Designing a nanobody against a four-helix bundle copper-binding protein

The nanobody covers a helical surface of a four-helix bundle copper-binding protein from Algoriphagus. This surface mixes nonpolar alanine, methionine and isoleucine side chains with a tyrosine, a lysine and several acidic and neutral polar residues. All structures and effects on binding described here come from computation, and none has been measured.

Target sequence: MNDIIQLKSNLIDSCAKAMEDCMKCAESCQKILGMESCVKVCGRCIDACKDCIYAFETGAENRGELLVRCKEACEACVEVCGSQQHDHCQKCAESCRICLEECENMML

Starting nanobody: QVQLQESGGGLVQAGGSLRLSCAVSGITLDNYILYWYRQAPGKQRELVAIIVFPVMTIYADSAKGRFTISRDNTKNTVYLQMDNLKPEDTAVYYCNANQNSQQYWGQGTQVTVSS

Folding the sequences together gives this model.
């Protein structure tokens, strides 16, 4: 109960970091042939994290749905970007892994 | 000492525009999530816009398409451009900076939109 405020803070901070690293990763991947899947999952992750931040900052009724979408987008980013050798992909995957964990913490 | 100081409010006719500024001193904005809120008389404070590293923006439904949040790190300032203003936008507008539960608030600036 008293940890709800900290869980929300952790979620929002990790979503913000994931958005930053996914944006950098997508920008870099657009310059590299064969990285279209990484661009796609990074874009999805940015959108989902953005919606999640807004929903939790406003107490939106659908924040549970948006939390699930954020978790799933982060999972996809960890899988696709985590399989790539590029530093920006590895950074994005790590930030998304942390965000995924915070989504799961909020669900417990 | 950290200070957030809003300015640029005032009286404007419906359909008009205003640009609010939030000058920040005592911190650099680099790692802060930056917010604009507003509070109309008798209502709860509501979120208007958020800007997250360095230019990623999030808007309340009431602000989408009409308002634009931005930042200028060289001036350590956050902006809210408000276009196509409506009487329902009448409120005191506040900026807020937040990092790891460390929050700083401005004193607010009044925006009044006449019909």
């Amino acid at each position: 109960m008293n940890d709800i405020i900290q869980l929300k803070s952790n979620l929002i901070d990790s979503c913000a970091k994931a958005m930053e690293d996914c944006m950098k990763c997508a920008e870099s991947c657009q310059k590299i042939l064969g990285m279209e899947s990484c661009v796609k999952v990074c874009g999805r992750c940015i959108d989902a994290c953005k919606d999640c931040i807004y929903a939790f900052e406003t107490g939106a009724e659908n924040r549970g749905e948006l939390l699930v979408r954020c978790k799933e987008a982060c999972e996809a980013c960890v899988e696709v970007c985590g399989s790539q050798q590029h530093d920006h992909c590895q950074k994005c995957a790590e930030s998304c892994r942390i965000c995924l964990e915070e989504c799961e913490n909020m669900m417990l | 000492q950290v200070q957030l100081q809003e300015s640029g409010g005032g009286l404007v006719q419906a359909g008009g525009s205003l640009r609010l500024s939030c000058a920040v001193s005592g911190i650099t904005l680099d790692n802060y999530i930056l917010y604009w809120y507003r509070q109309a008389p008798g209502k709860q404070r509501e979120l208007v816009a958020i800007i997250v590293f360095p230019v990623m923006t999030i808007y309340a439904d009431s602000a989408k398409g009409r308002f634009t949040i931005s930042r200028d790190n060289t001036k350590n300032t956050v902006y809210l451009q408000m276009d196509n203003l409506k009487p329902e936008d009448t409120a005191v507008y506040y900026c807020n900076a937040n990092q790891n539960s460390q929050q700083y608030w401005g004193q607010g600036t009044q925006v009044t939109v006449s019909s």

Residues are numbered sequentially along each chain, not by an antibody convention. In the starting model, the binder's CDR2 loop rests V52, F53 and M56 on a patch formed by target A16, M19, E20 and M23. Binder I58 and framework residues L47 and A60 gather around target Y54, while binder Y35 in CDR1 meets target E57.

1. What does S101V do in CDR3, where the binder's serine only grazes target S9? Predicted binding is stronger, and this mutant becomes the current lead. The valine packs against target Q6, so the gain probably comes from giving that helix more side chain to lean on.

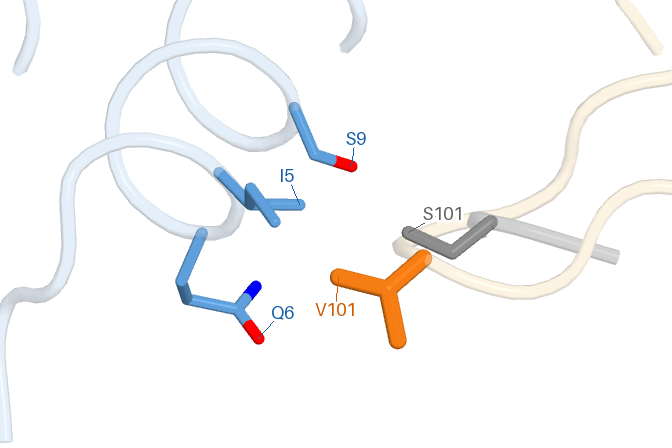
Binder mutation S101V beside target I5, Q6 and S9, with the old side chain in gray, the new one in orange and target residues in blue. Here and below, any dashes link polar atoms that lie close in one sampled model; a bond that most other predictions lack is treated as absent in the text.

2. How does V101R fare, replacing the valine that rests on target Q6? Predicted affinity is about the same, and valine stays. The arginine forms a salt bridge with target D3, packs against I5, Q6 and S9, and makes a hydrogen bond to Q6 and a backbone hydrogen bond to S9. The cost of ordering a long side chain and stripping away its water may offset these contacts.

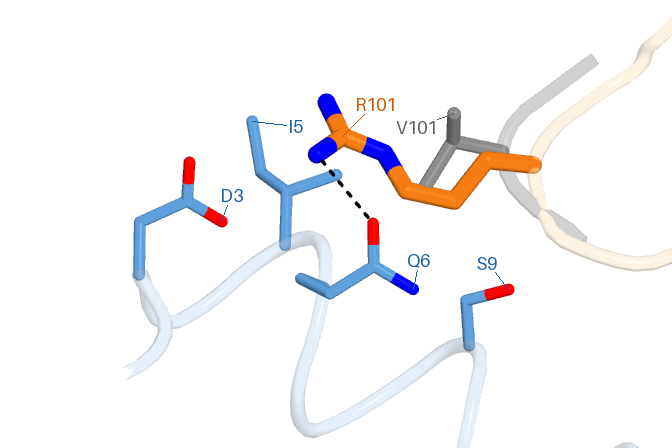
Binder mutation V101R with target D3, I5, Q6 and S9.

3. Binder F53 lies against target E20, so what follows from F53M? Predicted binding hardly changes, and the mutation is not kept. Methionine only brushes E20, which suggests that the ring's contact with this glutamate contributes little.

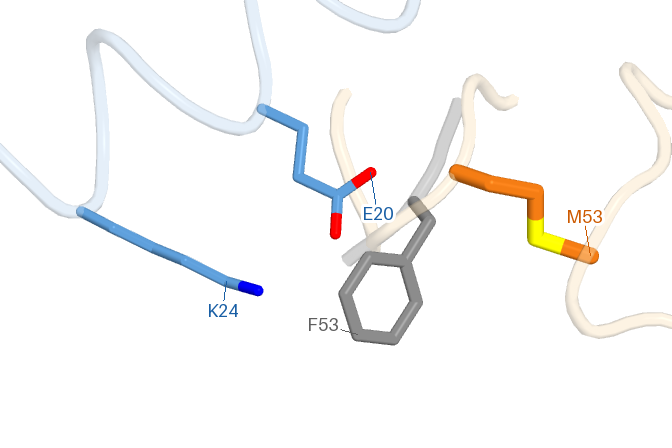
Binder mutation F53M near target E20 and K24.

4. What happens with F53N, T57D and N98Y together, given that binder F53 rests on target E20, binder T57 has a backbone hydrogen bond to target K50, and binder N98 grazes target S9? Predicted affinity falls sharply, and the current lead stands. The mutant cannot be placed reliably on the target, so there are no new contacts to interpret. Added negative charge near an acidic target or crowding by the tyrosine could contribute, but no single mutation can be blamed.

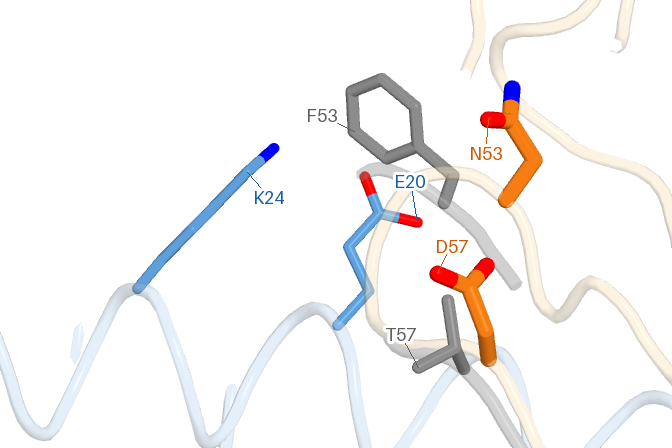
Binder mutations F53N and T57D, shown with target E20 and K24.

5. Does V52L, enlarging the binder residue that sits on target A16, make a difference? Predicted binding stays level, so valine remains. Leucine reaches target M19 as well as A16, but binder P54 loses its contact with target M23. One contact seems to be traded for another.

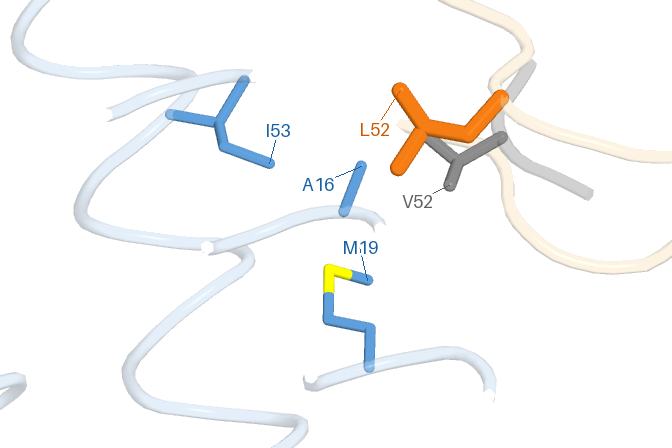
Binder mutation V52L among target A16, M19 and I53.

6. What comes of M56L, where the binder's methionine nestles against target M19, M23 and I46? The complex is predicted to be about as stable as before, and the current lead is unchanged. Leucine keeps both target methionines but not I46, and binder P54 parts from target M23. Either nonpolar side chain appears adequate for this patch.

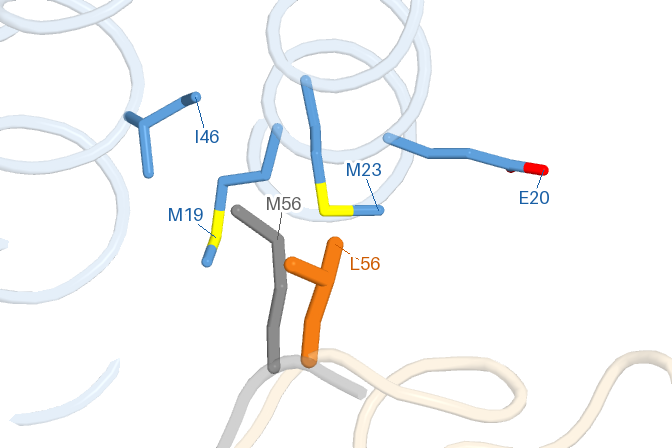
Binder mutation M56L with target M19, E20, M23 and I46.

7. Binder Y35 packs against and hydrogen-bonds to target E57, binder I50 skims target I53 and E57, and binder N100 hydrogen-bonds to target Q6, S9 and D13. What is the effect of combining Y35F, I50E and N100F? Predicted binding is far weaker, and all three are dropped. No dependable arrangement of the complex emerges. Removing the tyrosine's hydroxyl while placing an acid near target E57 is a plausible cause, though this mutant cannot separate the effects.

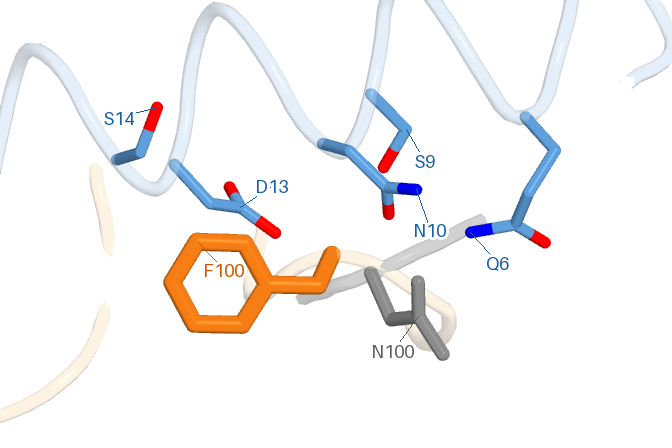
Binder mutation N100F, with the mutant laid onto the earlier design's pose, near target Q6, S9, N10, D13 and S14.

8. How does the complex respond to N98K, at a CDR3 asparagine that scarcely reaches target S9? Predicted affinity rises greatly, making this mutant the current lead. The lysine forms a salt bridge with target E57, the glutamate already engaged by binder Y35. Its length and positive charge probably turn a nearly idle position into a second partner for that carboxylate.

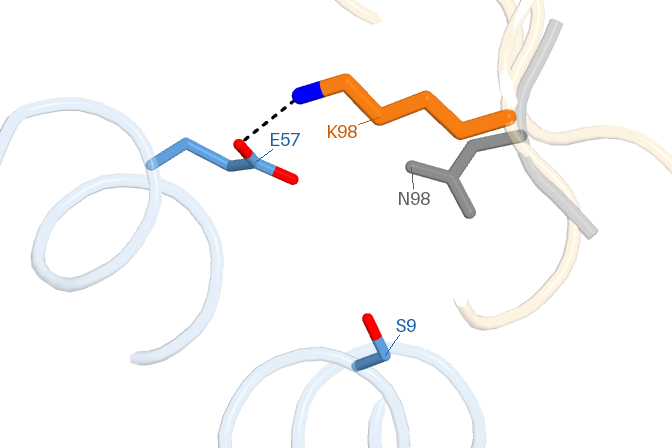
Binder mutation N98K with target S9 and E57.

9. With K98 in the binder, what does F53M do to a design whose phenylalanine still lies on target E20? Once again predicted affinity holds steady, and phenylalanine is retained. Methionine makes only glancing contact with E20, further evidence that the aromatic ring is dispensable.

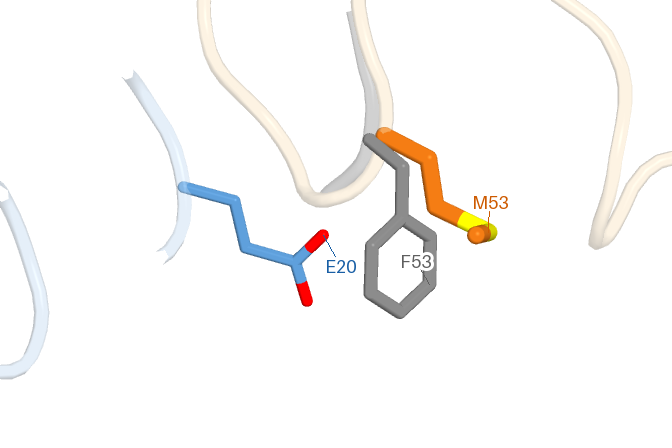
Binder mutation F53M next to target E20.

10. What about P54G, which removes a CDR2 proline that leans on target M23? The mutation is predicted to stabilize the complex and joins the current lead. Glycine itself hardly touches target E20, but binder V52 now reaches target M19, and binder F53 gains target A16 and K17. Glycine allows backbone angles that proline forbids, which may let its neighbors settle closer to the helix.

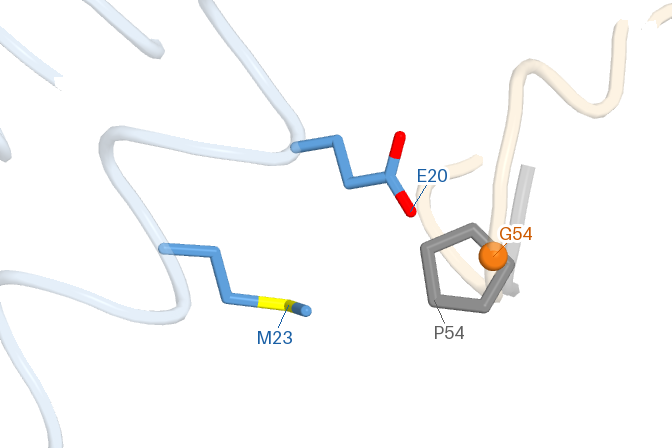
Binder mutation P54G near target E20 and M23.

11. Binder Q99 makes only faint contact with target D13, so how does Q99K turn out? Predicted binding is essentially unchanged, and the mutant is set aside. The lysine also just brushes D13, forming no salt bridge, while binder V52 loses target M19 and binder V101 loses a contact it has in the current lead with target I5. Merely being near an opposite charge seems insufficient.

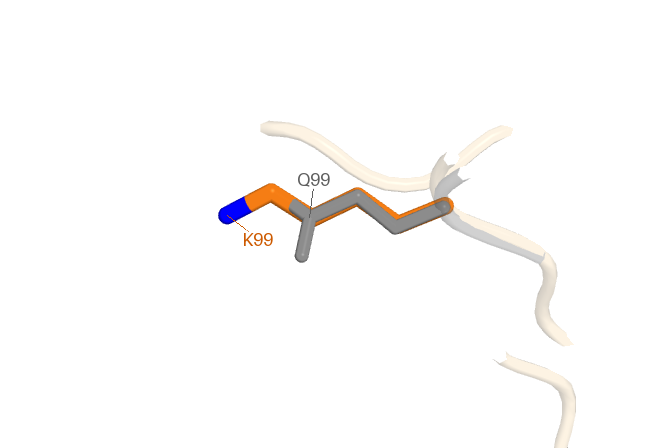
Binder mutation Q99K, with no target residue close enough to be drawn.

12. Does L29V matter, at a CDR1 position with no lasting target contact? Predicted affinity stays where it is, and so does the current lead. Valine makes no steady contact either, the likely reason that the exchange has so little effect.

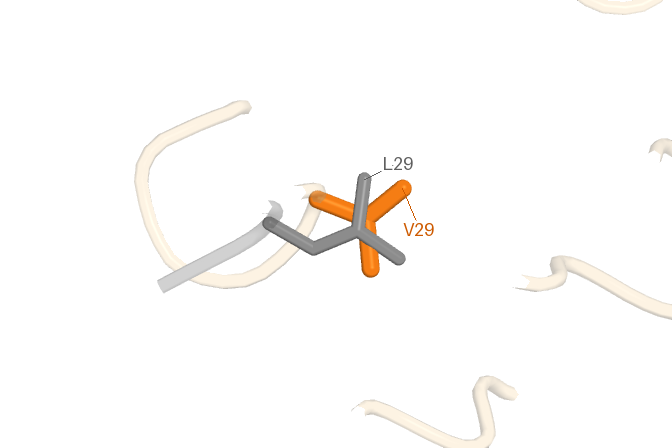
Binder mutation L29V, with no target residue near enough to show.

13. What results from Y35T, at the binder tyrosine that packs against target E57 and hydrogen-bonds to it? It is predicted to destabilize the complex severely, so tyrosine stays. Threonine has no steady contact with the target, and the contacts of binder V52 with target M19 and binder V101 with target I5 also vanish. Threonine has a hydroxyl too, but is presumably too short to deliver it to E57 or to replace the ring's packing.

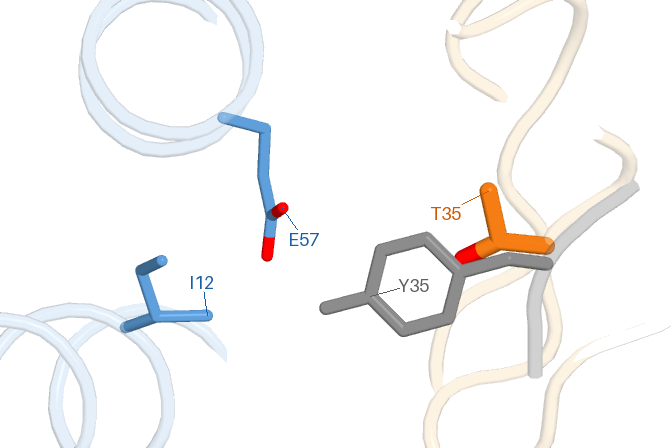
Binder mutation Y35T with target I12 and E57.

14. Binder N100 makes a hydrogen bond to target Q6 and backbone hydrogen bonds to target S9 and D13. What does N100G do? Predicted binding is much the same, and the current lead keeps its asparagine. Glycine preserves only the backbone bond to D13. The other bonds may be worth little because water can satisfy the same polar groups.

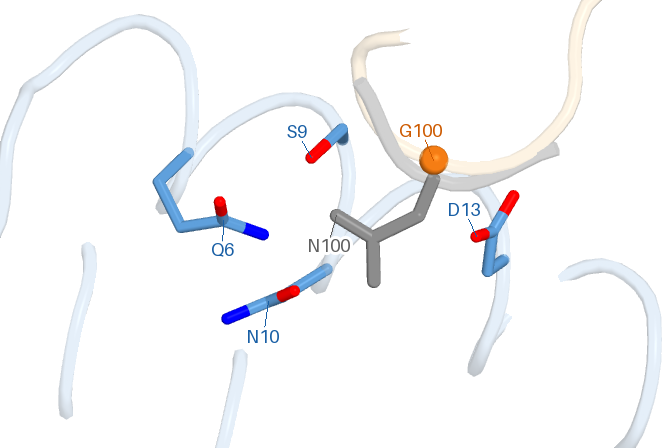
Binder mutation N100G beside target Q6, S9, N10 and D13.

15. How does V101I compare, now that the binder's valine rests on target I5 and Q6? Predicted affinity shows no real shift, and valine is kept. Isoleucine touches the same residues, suggesting that valine already supplies the useful packing at this site.

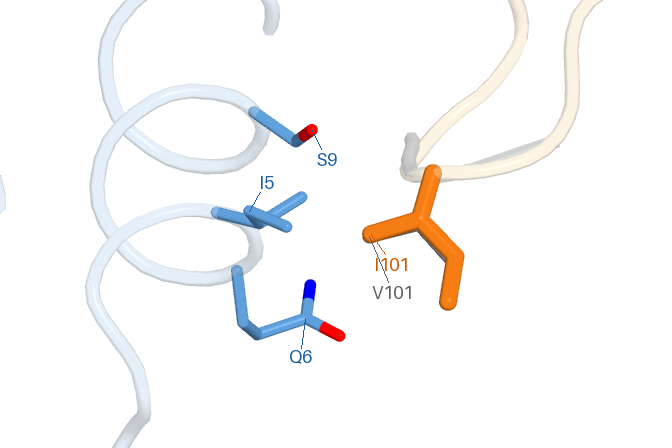
Binder mutation V101I with target I5, Q6 and S9.

16. Binder F53 covers target A16, K17 and E20, binder M56 meets target M19, M23 and I46, and binder Q99 grazes target D13. What do F53P, M56L and Q99K do together? Predicted binding is stronger, and all three enter the current lead. On the target, the proline only skims A16 and E20, the leucine keeps M19 and M23, and the lysine still grazes D13; binder V101 also loses target I5. These sparser contacts do not explain the gain. M56L and Q99K each have little effect alone in earlier leads, and proline might steady the loop, but F53P is not tested alone, so the credit belongs to the combination.

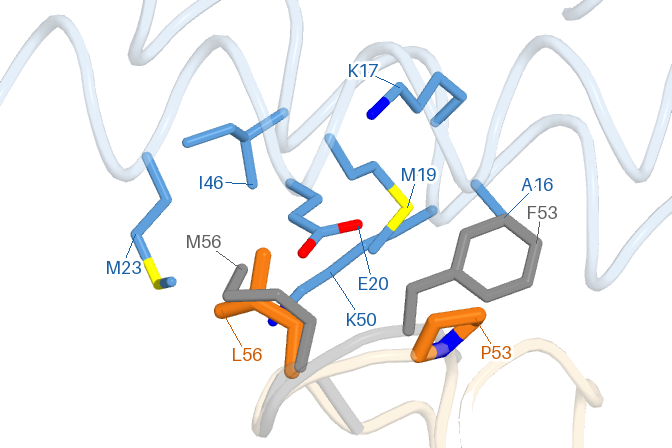
Binder mutations M56L and F53P with target A16, K17, M19, E20, M23, I46 and K50.

17. What is the outcome of D30S, N100G and Q103S, where binder D30 and Q103 have no steady target contact and binder N100 hydrogen-bonds to target Q6, S9 and D13? The predicted stability of the complex is about equal, and none is adopted. Neither serine engages the target, and glycine retains the backbone bond to D13. This fits the idea that these side chains add little.

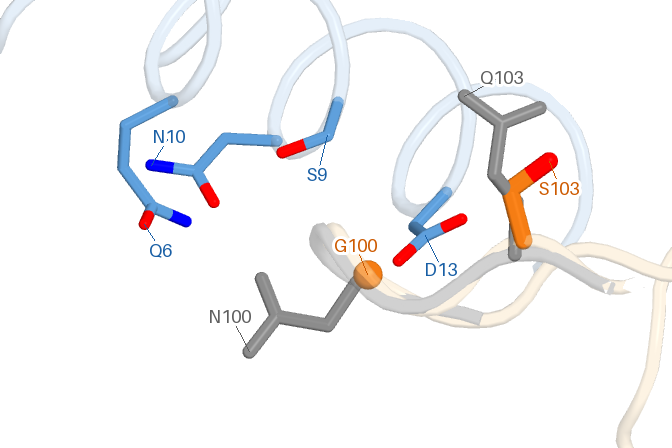
Binder mutations N100G and Q103S, shown with target Q6, S9, N10 and D13.

18. And what of L29V, L34M and N100G, which alter two CDR1 leucines lacking stable target contacts and the same asparagine bonded to target Q6, S9 and D13? Predicted affinity is comparable to that of the current lead, which stays in place. Valine and methionine find no regular partner on the target, and glycine again keeps the backbone bond to D13. The CDR1 changes are probably too conservative to disturb the interface indirectly.

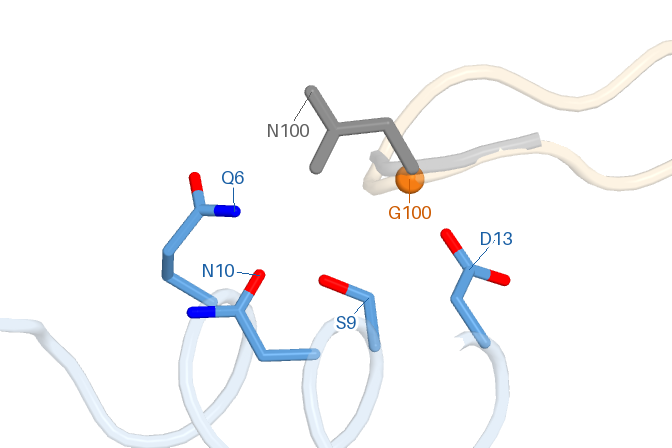
Binder mutation N100G near target Q6, S9, N10 and D13.

19. What happens when N100Y puts a ring in place of the asparagine that hydrogen-bonds to target Q6, S9 and D13? Predicted binding is neither clearly stronger nor weaker, and asparagine remains. Tyrosine packs against target N10 and D13 and keeps the backbone bond to D13, while binder I33 also comes to rest on that aspartate. The new packing may simply make up for the small value of the lost hydrogen bonds.

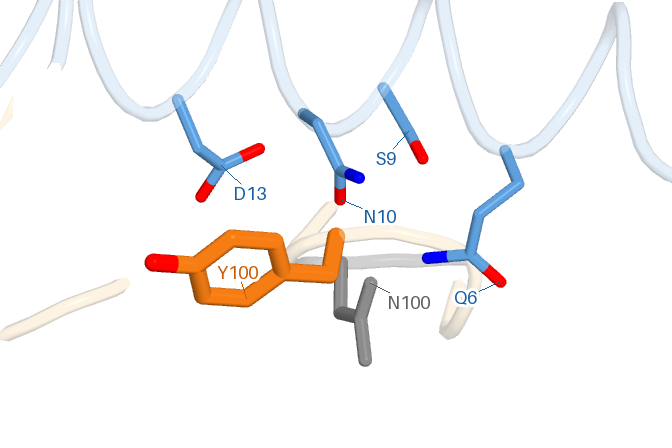
Binder mutation N100Y with target Q6, S9, N10 and D13.

The best design overall is mutant 16, which carries F53P, P54G, M56L, N98K, Q99K and S101V. Its predicted binding is far stronger than that of the starting nanobody, and its interface is modelled with confidence.

Final nanobody: QVQLQESGGGLVQAGGSLRLSCAVSGITLDNYILYWYRQAPGKQRELVAIIVPGVLTIYADSAKGRFTISRDNTKNTVYLQMDNLKPEDTAVYYCNAKKNVQQYWGQGTQVTVSS

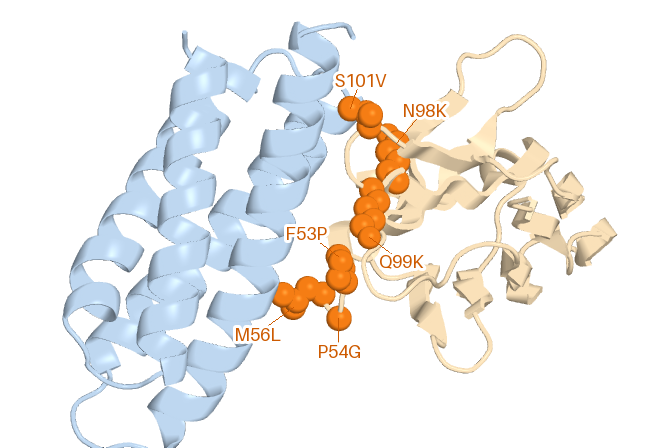
The whole final complex, with the target in pale blue, the binder in pale orange and the side chains that differ from the start as orange spheres.

Above all, the predictions favor a binder that engages target E57, with a tyrosine at binder position 35 for packing and a hydrogen bond, and a lysine at 98 for a salt bridge. Much of the remaining interface is nonpolar. Binder I33, V52, V55 and L56 cover target I12, A16, M19 and M23, with valine or leucine serving at binder position 52 and leucine or methionine at 56. Binder L47, I58 and A60 surround target Y54, although no mutant tests them.

In CDR2, the predictions favor glycine at 54, and proline at 53 in company with L56 and K99, perhaps for the shape they give the loop. In CDR3, position 101 does better with a side chain that packs against target Q6, and valine is enough. Binder position 100 accepts asparagine, glycine or tyrosine, all of which keep a backbone hydrogen bond to target D13.

The changes to avoid are shortening binder Y35 to threonine and the combinations F53N, T57D, N98Y and Y35F, I50E, N100F, each of which adds an acid at the interface among its other changes. Extra contacts alone are a poor guide: a salt bridge to target D3 leaves predicted affinity level, whereas one to target E57 accompanies a large rise.